The target is a Nudix hydrolase domain-containing protein from Phyllobacteriaceae.

Target sequence: MRSALRPSTLRSSPTPTVMERTRYGALPWRRTKQGEIKILLVTSRDEERWQLPSALTSDDRTPRQMAMTEAFEKAGVFGHLDPNPLGSYTSVLARPSTVVLYGLKVRGTLTHWPERVRRKRRWFFLNDAANAVTDLELKRLFSSLDANPGFLEPLREAA

Starting nanobody (VHH), numbered sequentially along the chain: QVQLQESGGGVVGPGGSLRLACAFSGRVTIIYVMAWFRQTPGEERDFVAAISWSDGSTSYGDFVEGRFTITRDNAKNTVNLQMNFLKPEDTADYYCAAMGITGGRRPYMYWGQGTQVTVSS

Structure prediction before any mutation:
């Protein structure tokens, strides 16, 4: 099966009900010196699950501000945040929510950040990230990105 | 209530140096990090450098390649960016940013108004 464009299969969502919660988050990524893509995951507050940094909607922040702030607050990273969302997925954790994700090309990391003592962070190759998370939609997202990393970075050389 | 004011921008030839400064003012309970970003016309802001306010550790964007140094002065609430061996591609508006907490609220990222750096022959 070939999927040259995956945004509508993973990124489209129905109009949410008034009871559905929305979170905004980042998918922090970096290219290794060998050219491979790694992504950064953080543990949940109870340290039982690997996940992406996200937070519930806030009245005083735009979605991109929330994504950037959550990446630093939970993971201690900065970089170039895409202007448009990569897509969204439905989280099946204790409080179901729609998570809207922005790609974040990580340009810097710090060793001291707000949630450092409450969360671990770790860089994963995409296939390892897919194996590390338990959320089925997130597994599928990481596997899809592993098959088509150009969704994160338009720098796949077209010559 | 939080204000960041950049200074030190200007025009310099290739290979030259500039020192940017950012003064932070206003009521802040905790500062976690101060940082520099830059923006060229038509592009989003890109990360240049950051310094942790607690332990002084630093991080730099890949394009810096050892040419820039971020330092802090906690007593003056300032952060500086020493920029050496400047190249024409370093031409941009440089923005100071801080992440911190004011009045016991959640962390928020504050931005300055920017200072222009132009590298031309």
């Amino acid at each position: 099966m070939r999927s040259a464009l995956r945004p509508s299969t993973l990124r489209s969502s129905p109009t949410p009900t008034v009871m559905e919660r929305t979170r905004y988050g980042a998918l922090p990524w970096r290219r290794t010196k060998q050219g491979e893509i790694k992504i950064l995951l953080v543990t949940s507050r109870d340290e039982e699950r690997w996940q992406l940094p996200s937070a519930l909607t806030s009245d005083d922040r735009t979605p991109r501000q929330m994504a950037m702030t959550e990446a630093f607050e939970k993971a201690g990273v900065f970089g170039h945040l895409d202007p448009n969302p990569l897509g969204s997925y439905t989280s099946v954790l204790a409080r179901p929510s729609t998570v809207v994700l922005y790609g974040l090309k990580v340009r810097g990391t710090l060793t001291h950040w707000p949630e450092r003592v409450r969360r671990k962070r770790r860089w994963f190759f995409l296939n390892d990230a897919a194996n590390a998370v338990t959320d089925l939609e997130l597994k599928r997202l990481f596997s899809s990105l592993d098959a088509n990393p150009g969704f994160l970075e338009p720098l796949r050389e077209a010559a | 209530q939080v204000q960041l004011q950049e200074s030190g921008g200007g025009v310099v030839g290739p290979g030259g140096s500039l020192r940017l400064a950012c003064a932070f003012s206003g009521r802040v309970t905790i500062i976690y990090v101060m940082a520099w970003f830059r923006q060229t016309p038509g592009e989003e802001r890109d990360f240049v450098a950051a310094i942790s306010w607690s332990d002084g550790s630093t991080s730099y964007g890949d394009f810096v390649e050892g040419r820039f140094t971020i330092t802090r002065d906690n007593a003056k609430n300032t952060v500086n960016l020493q920029m050496n061996f400047l190249k024409p591609e370093d031409t941009a508006d440089y923005y100071c940013a801080a992440m911190g907490i004011t009045g016991g609220r959640r962390p928020y990222m504050y931005w300055g108004q920017g200072t222009q750096v132009t590298v031309s022959s």

None of these binders has been made or tested, and every structure and binding effect is a prediction.

## Variant 1: D55E/P107M

As a result of D55E/P107M, predicted affinity falls sharply from that of the parent sequence, the best design so far. The binder's Asp55, in CDR2, only grazes target Thr111 and His112, while Pro107, in CDR3, rests against target Glu73 and hydrogen-bonds to Arg61 through its backbone. The variant has no reliable bound model. Replacing the rigid proline may loosen CDR3, but the effects of the two mutations cannot be separated.

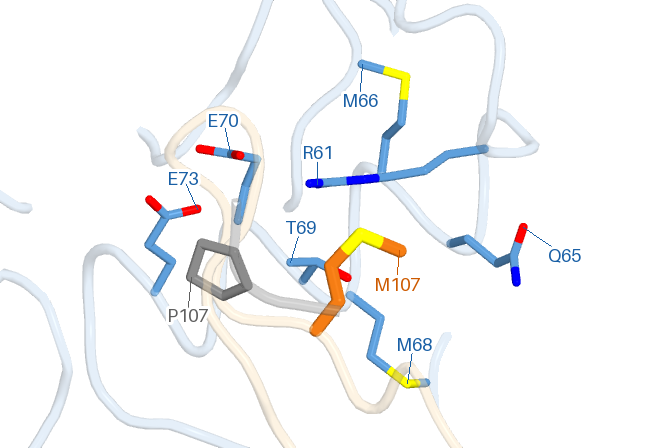
P107M overlaid on the parent's pose near target Arg61, Thr69 and Glu73, with the old side chain gray, the new one orange and target residues blue. In every panel, a dashed line is a polar contact in that particular model; some don't hold up in repeat predictions, and the text doesn't count them.

## Variant 2: Y108G

Swapping in Y108G is expected to leave the nanobody a weaker binder. Tyr108 of CDR3 lies against target Arg61, and with glycine the binding geometry becomes uncertain. Glycine removes the side chain and frees the backbone, and either effect could unsettle the loop.

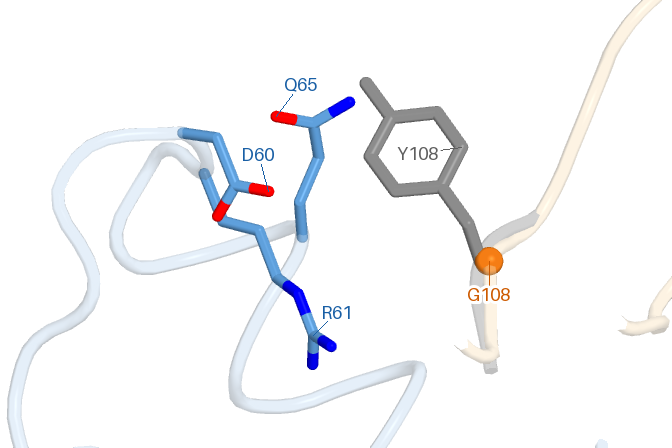
Y108G overlaid on the parent's pose, with target Asp60, Arg61 and Gln65.

## Variant 3: Y32G

Predicted affinity after Y32G stands far below that of the parent sequence. In CDR1, Tyr32 meets target Phe72 and Pro114, whose rings make good partners for an aromatic side chain. The glycine variant cannot be placed on the target with confidence, which suggests that covering this nonpolar patch helps anchor the binder.

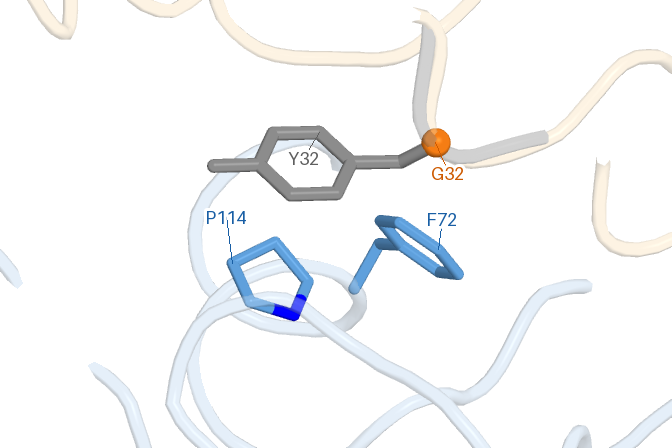
Y32G overlaid on the parent's pose, with target Phe72 and Pro114.

## Variant 4: S57T

As a result of S57T, computed affinity decreases. Ser57 of CDR2 brushes target Leu110 and Thr111, and the threonine variant has no dependable pose. Threonine keeps the hydroxyl and adds a branching methyl group that might disturb the loop, but such light contacts do not explain the loss.

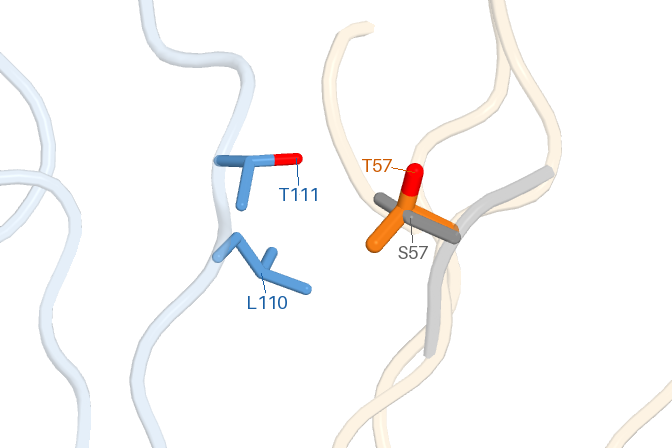
S57T overlaid on the parent's pose, with target Leu110 and Thr111.

## Variant 5: V33A/M109F

Swapping in V33A/M109F is predicted to make the nanobody a stronger binder. In CDR1, Val33 presses against target Phe72 and Phe78, whereas Ala33 only skims Leu110. In CDR3, Met109 contacts target Phe78, and its replacement Phe109 lies against Met68, a favorable pairing of an aromatic ring with a sulfur-containing side chain. The binder's Met99 also gains contact with target Phe78.

Shrinking one side chain while enlarging another may let the hydrophobic surfaces fit together better, though neither mutation can be credited alone. Both are carried forward in the new parent sequence.

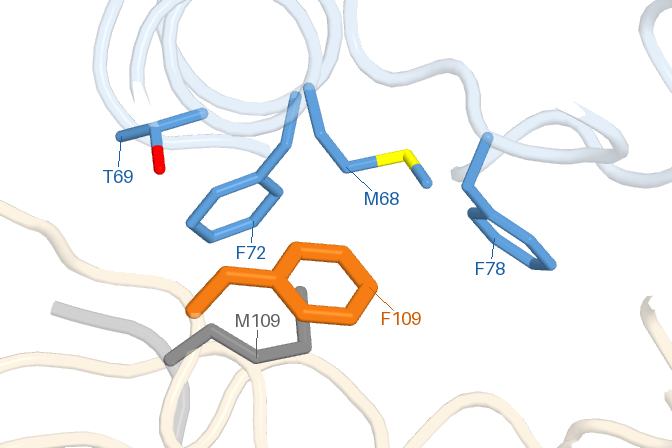
M109F with target Met68, Thr69, Phe72 and Phe78.

## Variant 6: A50R

Modelled affinity after A50R stands far below that of the parent sequence. The methyl group of Ala50, in CDR2, sits against target Phe78, and with arginine no convincing complex emerges. A long, charged side chain probably finds neither room nor a compensating charge at this nonpolar spot.

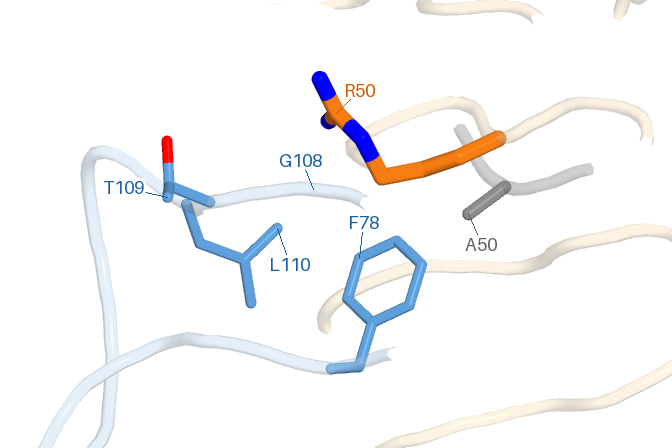
A50R with target Phe78, Gly108, Thr109 and Leu110.

## Variant 7: S54D/R105Q

As a result of S54D/R105Q, predicted affinity drops. Ser54 of CDR2 nestles against target His112 and hydrogen-bonds to it, while Asp54 bonds to Thr111 instead. At position 105 in CDR3, neither arginine nor glutamine keeps a consistent hold on the target. The change of hydrogen-bond partner may be a poor trade, but an indirect cost of losing the arginine is also possible.

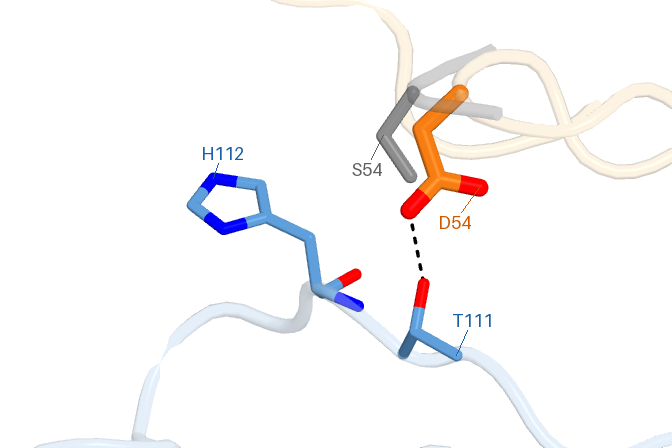
S54D with target Thr111 and His112.

## Variant 8: Y32W

Swapping in Y32W is expected to give a stronger binder. In the current parent sequence, Tyr32 of CDR1 touches target Phe72, His112, Trp113 and Pro114, while Trp32 keeps only Phe72 and Pro114. Elsewhere, the binder's Ala33 gains contact with target Phe72, framework Phe47 meets target Gly108, and Ser59 hydrogen-bonds to the backbone of target Thr109. The binder's Met99 and Pro107 part from target Phe78 and Phe72, respectively.

The broader indole ring may cover the nonpolar patch better and reseat its neighbors. Together with the glycine result, this suggests a preference for aromatic bulk here. Trp32 joins the parent sequence.

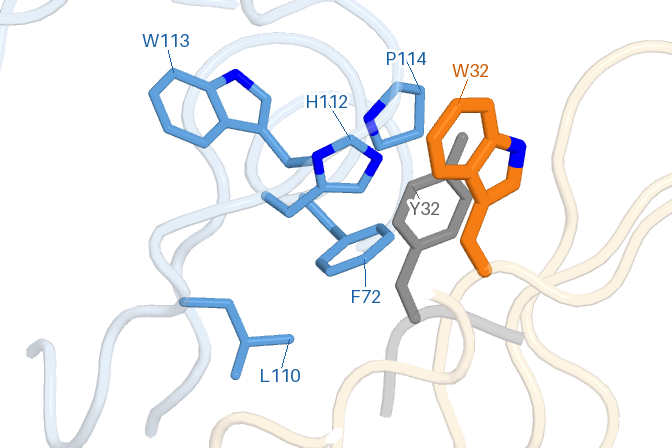
Y32W with target Phe72, Leu110, His112, Trp113 and Pro114.

## Variant 9: S52K/R105L

Predicted affinity after S52K/R105L stands far below that of the parent sequence. Ser52 of CDR2 lightly contacts target Leu110 and His112, and Arg105 of CDR3 just reaches target Asp60. The variant's placement is unresolved. Lysine may crowd CDR2 and leucine gives up a charge near an acidic residue, so either could contribute.

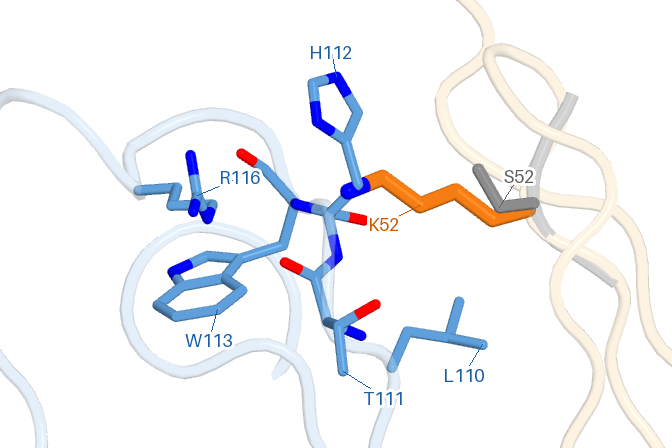
S52K overlaid on the parent's pose, with target Leu110, His112 and nearby residues.

## Variant 10: R105A

As a result of R105A, computed affinity decreases steeply. Arg105 has only a glancing contact with target Asp60, and alanine makes no lasting one. The binder's Ser54 gains contact with target His112, but Phe109 loses a backbone hydrogen bond to target Gln65.

The direct contact seems too slight to explain so large an effect. Arginine may support the shape of CDR3 or attract Asp60 from a distance, which would also fit the variants containing glutamine and leucine here.

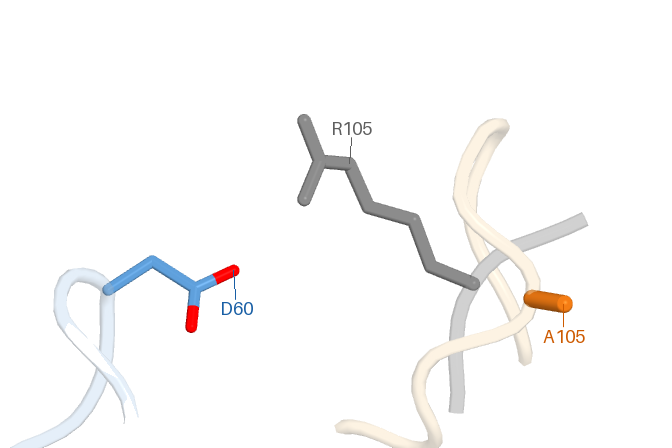
R105A with target Asp60.

## Variant 11: M99F

Swapping in M99F is predicted to make the nanobody a much stronger binder. Met99 of CDR3 lies against target Thr69 and Phe72, and Phe99 keeps both while extending to Glu73 and Pro114. Framework Asp46 also settles against target Arg107, while the binder's Trp32 loses target Phe72 but retains Pro114.

A rigid, flat ring probably fills the space between the target helix and the Pro114 loop better than flexible methionine does. Phe99 is carried into the parent sequence.

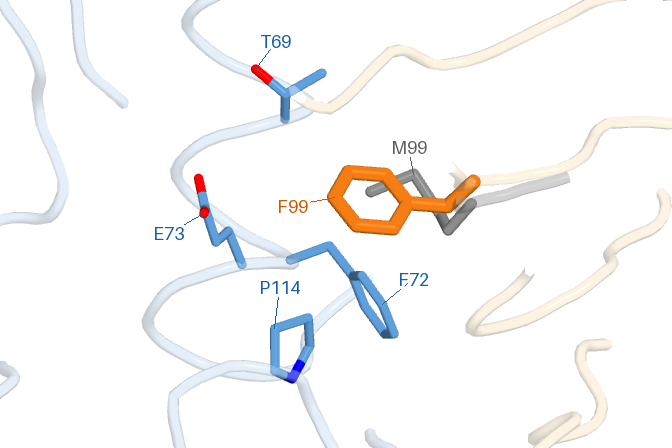
M99F with target Thr69, Phe72, Glu73 and Pro114.

## Variant 12: G100A

Modelled affinity after G100A stands below that of the parent sequence. Neither residue makes persistent contact with the target, so the contacts offer no explanation. Glycine may allow a CDR3 backbone shape, next to Phe99, that alanine adopts less readily.

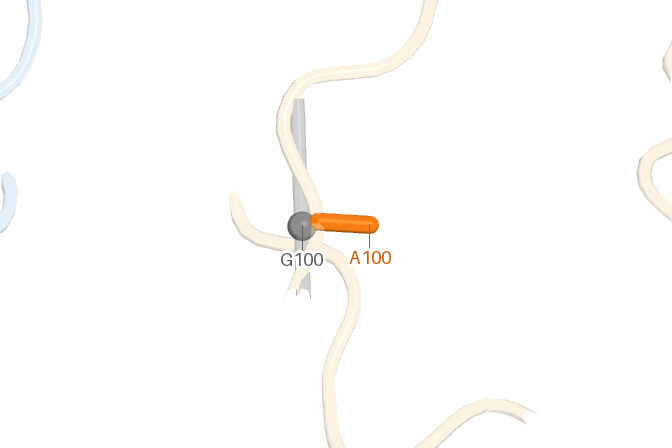
G100A, with no target residue close enough to be drawn.

## Variant 13: W32V/R106E

As a result of W32V/R106E, predicted affinity falls steeply. Trp32 of CDR1 rests on target Pro114, and Arg106 of CDR3 sits near the like-charged target Arg61. The variant yields no trustworthy bound structure. Glutamate might relieve the repulsion, but valine removes the aromatic surface at position 32. That loss is a plausible cause, given Y32G, although the charge reversal on its own remains untested.

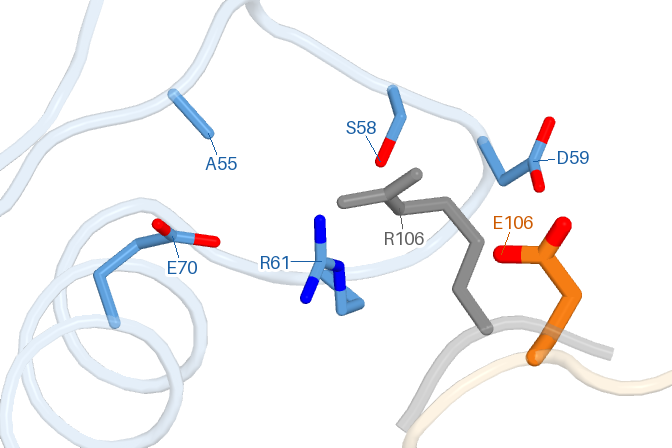
R106E overlaid on the parent's pose, with target Asp59, Arg61, Glu70 and nearby residues.

## Variant 14: P107S

Swapping in P107S is expected to leave the nanobody a much weaker binder. In this parent sequence, Pro107 of CDR3 only brushes target Arg61, Thr69 and Glu73, and serine does the same. The binder's Tyr108 gains packing and a hydrogen bond with target Asp60, but Phe99 loses target Glu73 and Asp46 no longer nestles against target Arg107. Proline probably matters by restraining the loop, which is also consistent with the variant containing P107M.

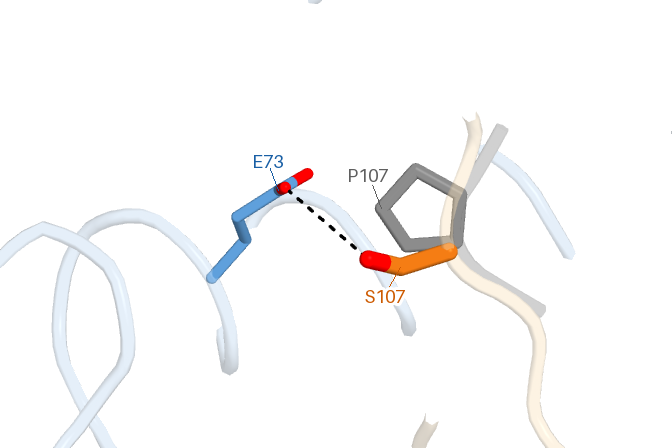
P107S with target Glu73.

## Variant 15: S59R

Predicted affinity after S59R stands far below that of the parent sequence. Ser59 of CDR2 fits against target Gly108 and hydrogen-bonds to the backbone of Thr109. With arginine, the binding mode is uncertain. So close an approach to the target's main chain likely calls for a short polar side chain.

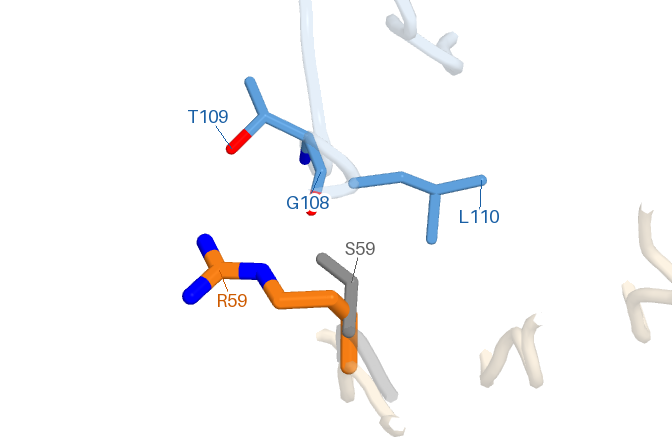
S59R with target Gly108, Thr109 and Leu110.

## Variant 16: Y108T

As a result of Y108T, computed affinity holds about level, and the parent sequence keeps its tyrosine. Tyr108 of CDR3 lies along target Arg61 and Gln65, whereas Thr108 hydrogen-bonds to Thr69. Framework Glu44 gains packing with target Arg64, while the binder's Asp55 loses target His112 and Phe109 loses its backbone hydrogen bond to target Gln65.

These exchanges appear to balance. Set beside Y108G in an earlier parent, the result suggests that the position benefits from a side chain but does not need a ring.

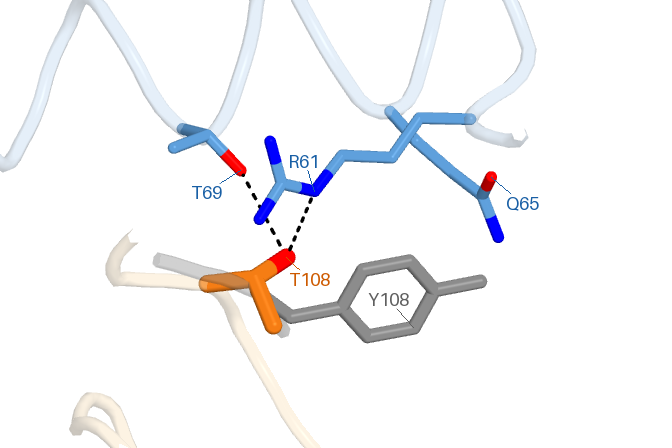
Y108T with target Arg61, Gln65 and Thr69.

## Variant 17: S52L

Swapping in S52L is predicted to give a much weaker binder. Ser52 of CDR2 makes only faint contact with target Leu110 and His112, and the leucine variant has no well-defined pose. Both leucine and the earlier, paired lysine substitution add bulk, so limited room is a reasonable inference.

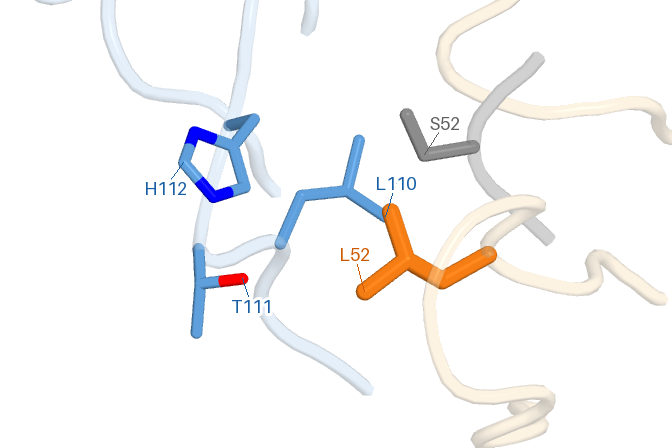
S52L with target Leu110, Thr111 and His112.

## The resulting design

The best design carries Y32W/V33A/M99F/M109F. Its interface is modelled with confidence, and its predicted binding is far stronger than that of the starting nanobody.

Final sequence: QVQLQESGGGVVGPGGSLRLACAFSGRVTIIWAMAWFRQTPGEERDFVAAISWSDGSTSYGDFVEGRFTITRDNAKNTVNLQMNFLKPEDTADYYCAAFGITGGRRPYFYWGQGTQVTVSS

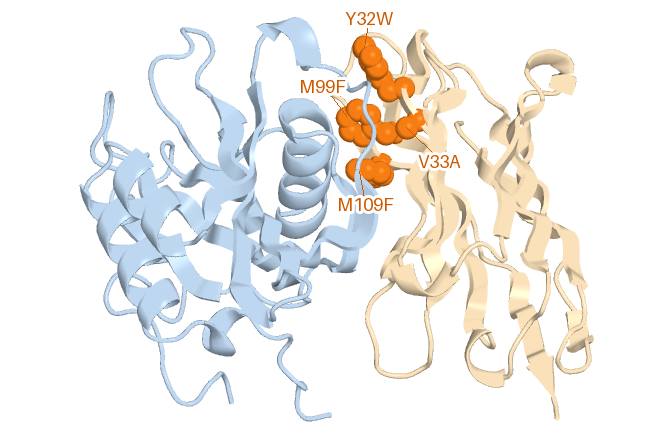
The final complex, with the target pale blue, the binder pale orange and the side chains that differ from the start as orange spheres.

## What the target wants from a binder

The predictions favor aromatic coverage of the target's nonpolar surface. The binder's Phe99 spans target Thr69, Phe72, Glu73 and Pro114, and Trp32 also covers Pro114. Phe109, introduced together with the small Ala33, lies across target Met68, Thr69, Phe72 and Phe78. Framework Phe37 and Phe47 further enclose target Phe78, and Trp111 meets target Met68. Around this core, the binder's Glu44 and Asp46 form salt bridges with target Arg64 and Arg107, though no variant tests these framework positions.

In CDR2, the predictions favor small side chains: Ala50 against target Phe78 and Leu110, serine at 52 and 57, and Ser54 and Ser59 for hydrogen bonds to target His112 and the Thr109 backbone. In CDR3, they favor keeping Gly100, Arg105 and Pro107 despite their scant direct contact, while position 108 accepts tyrosine or threonine. The changes to avoid are bulk at binder positions 50, 52 and 59, loss of the ring at 32, glycine at 108, and replacement of the residues that appear to shape CDR3.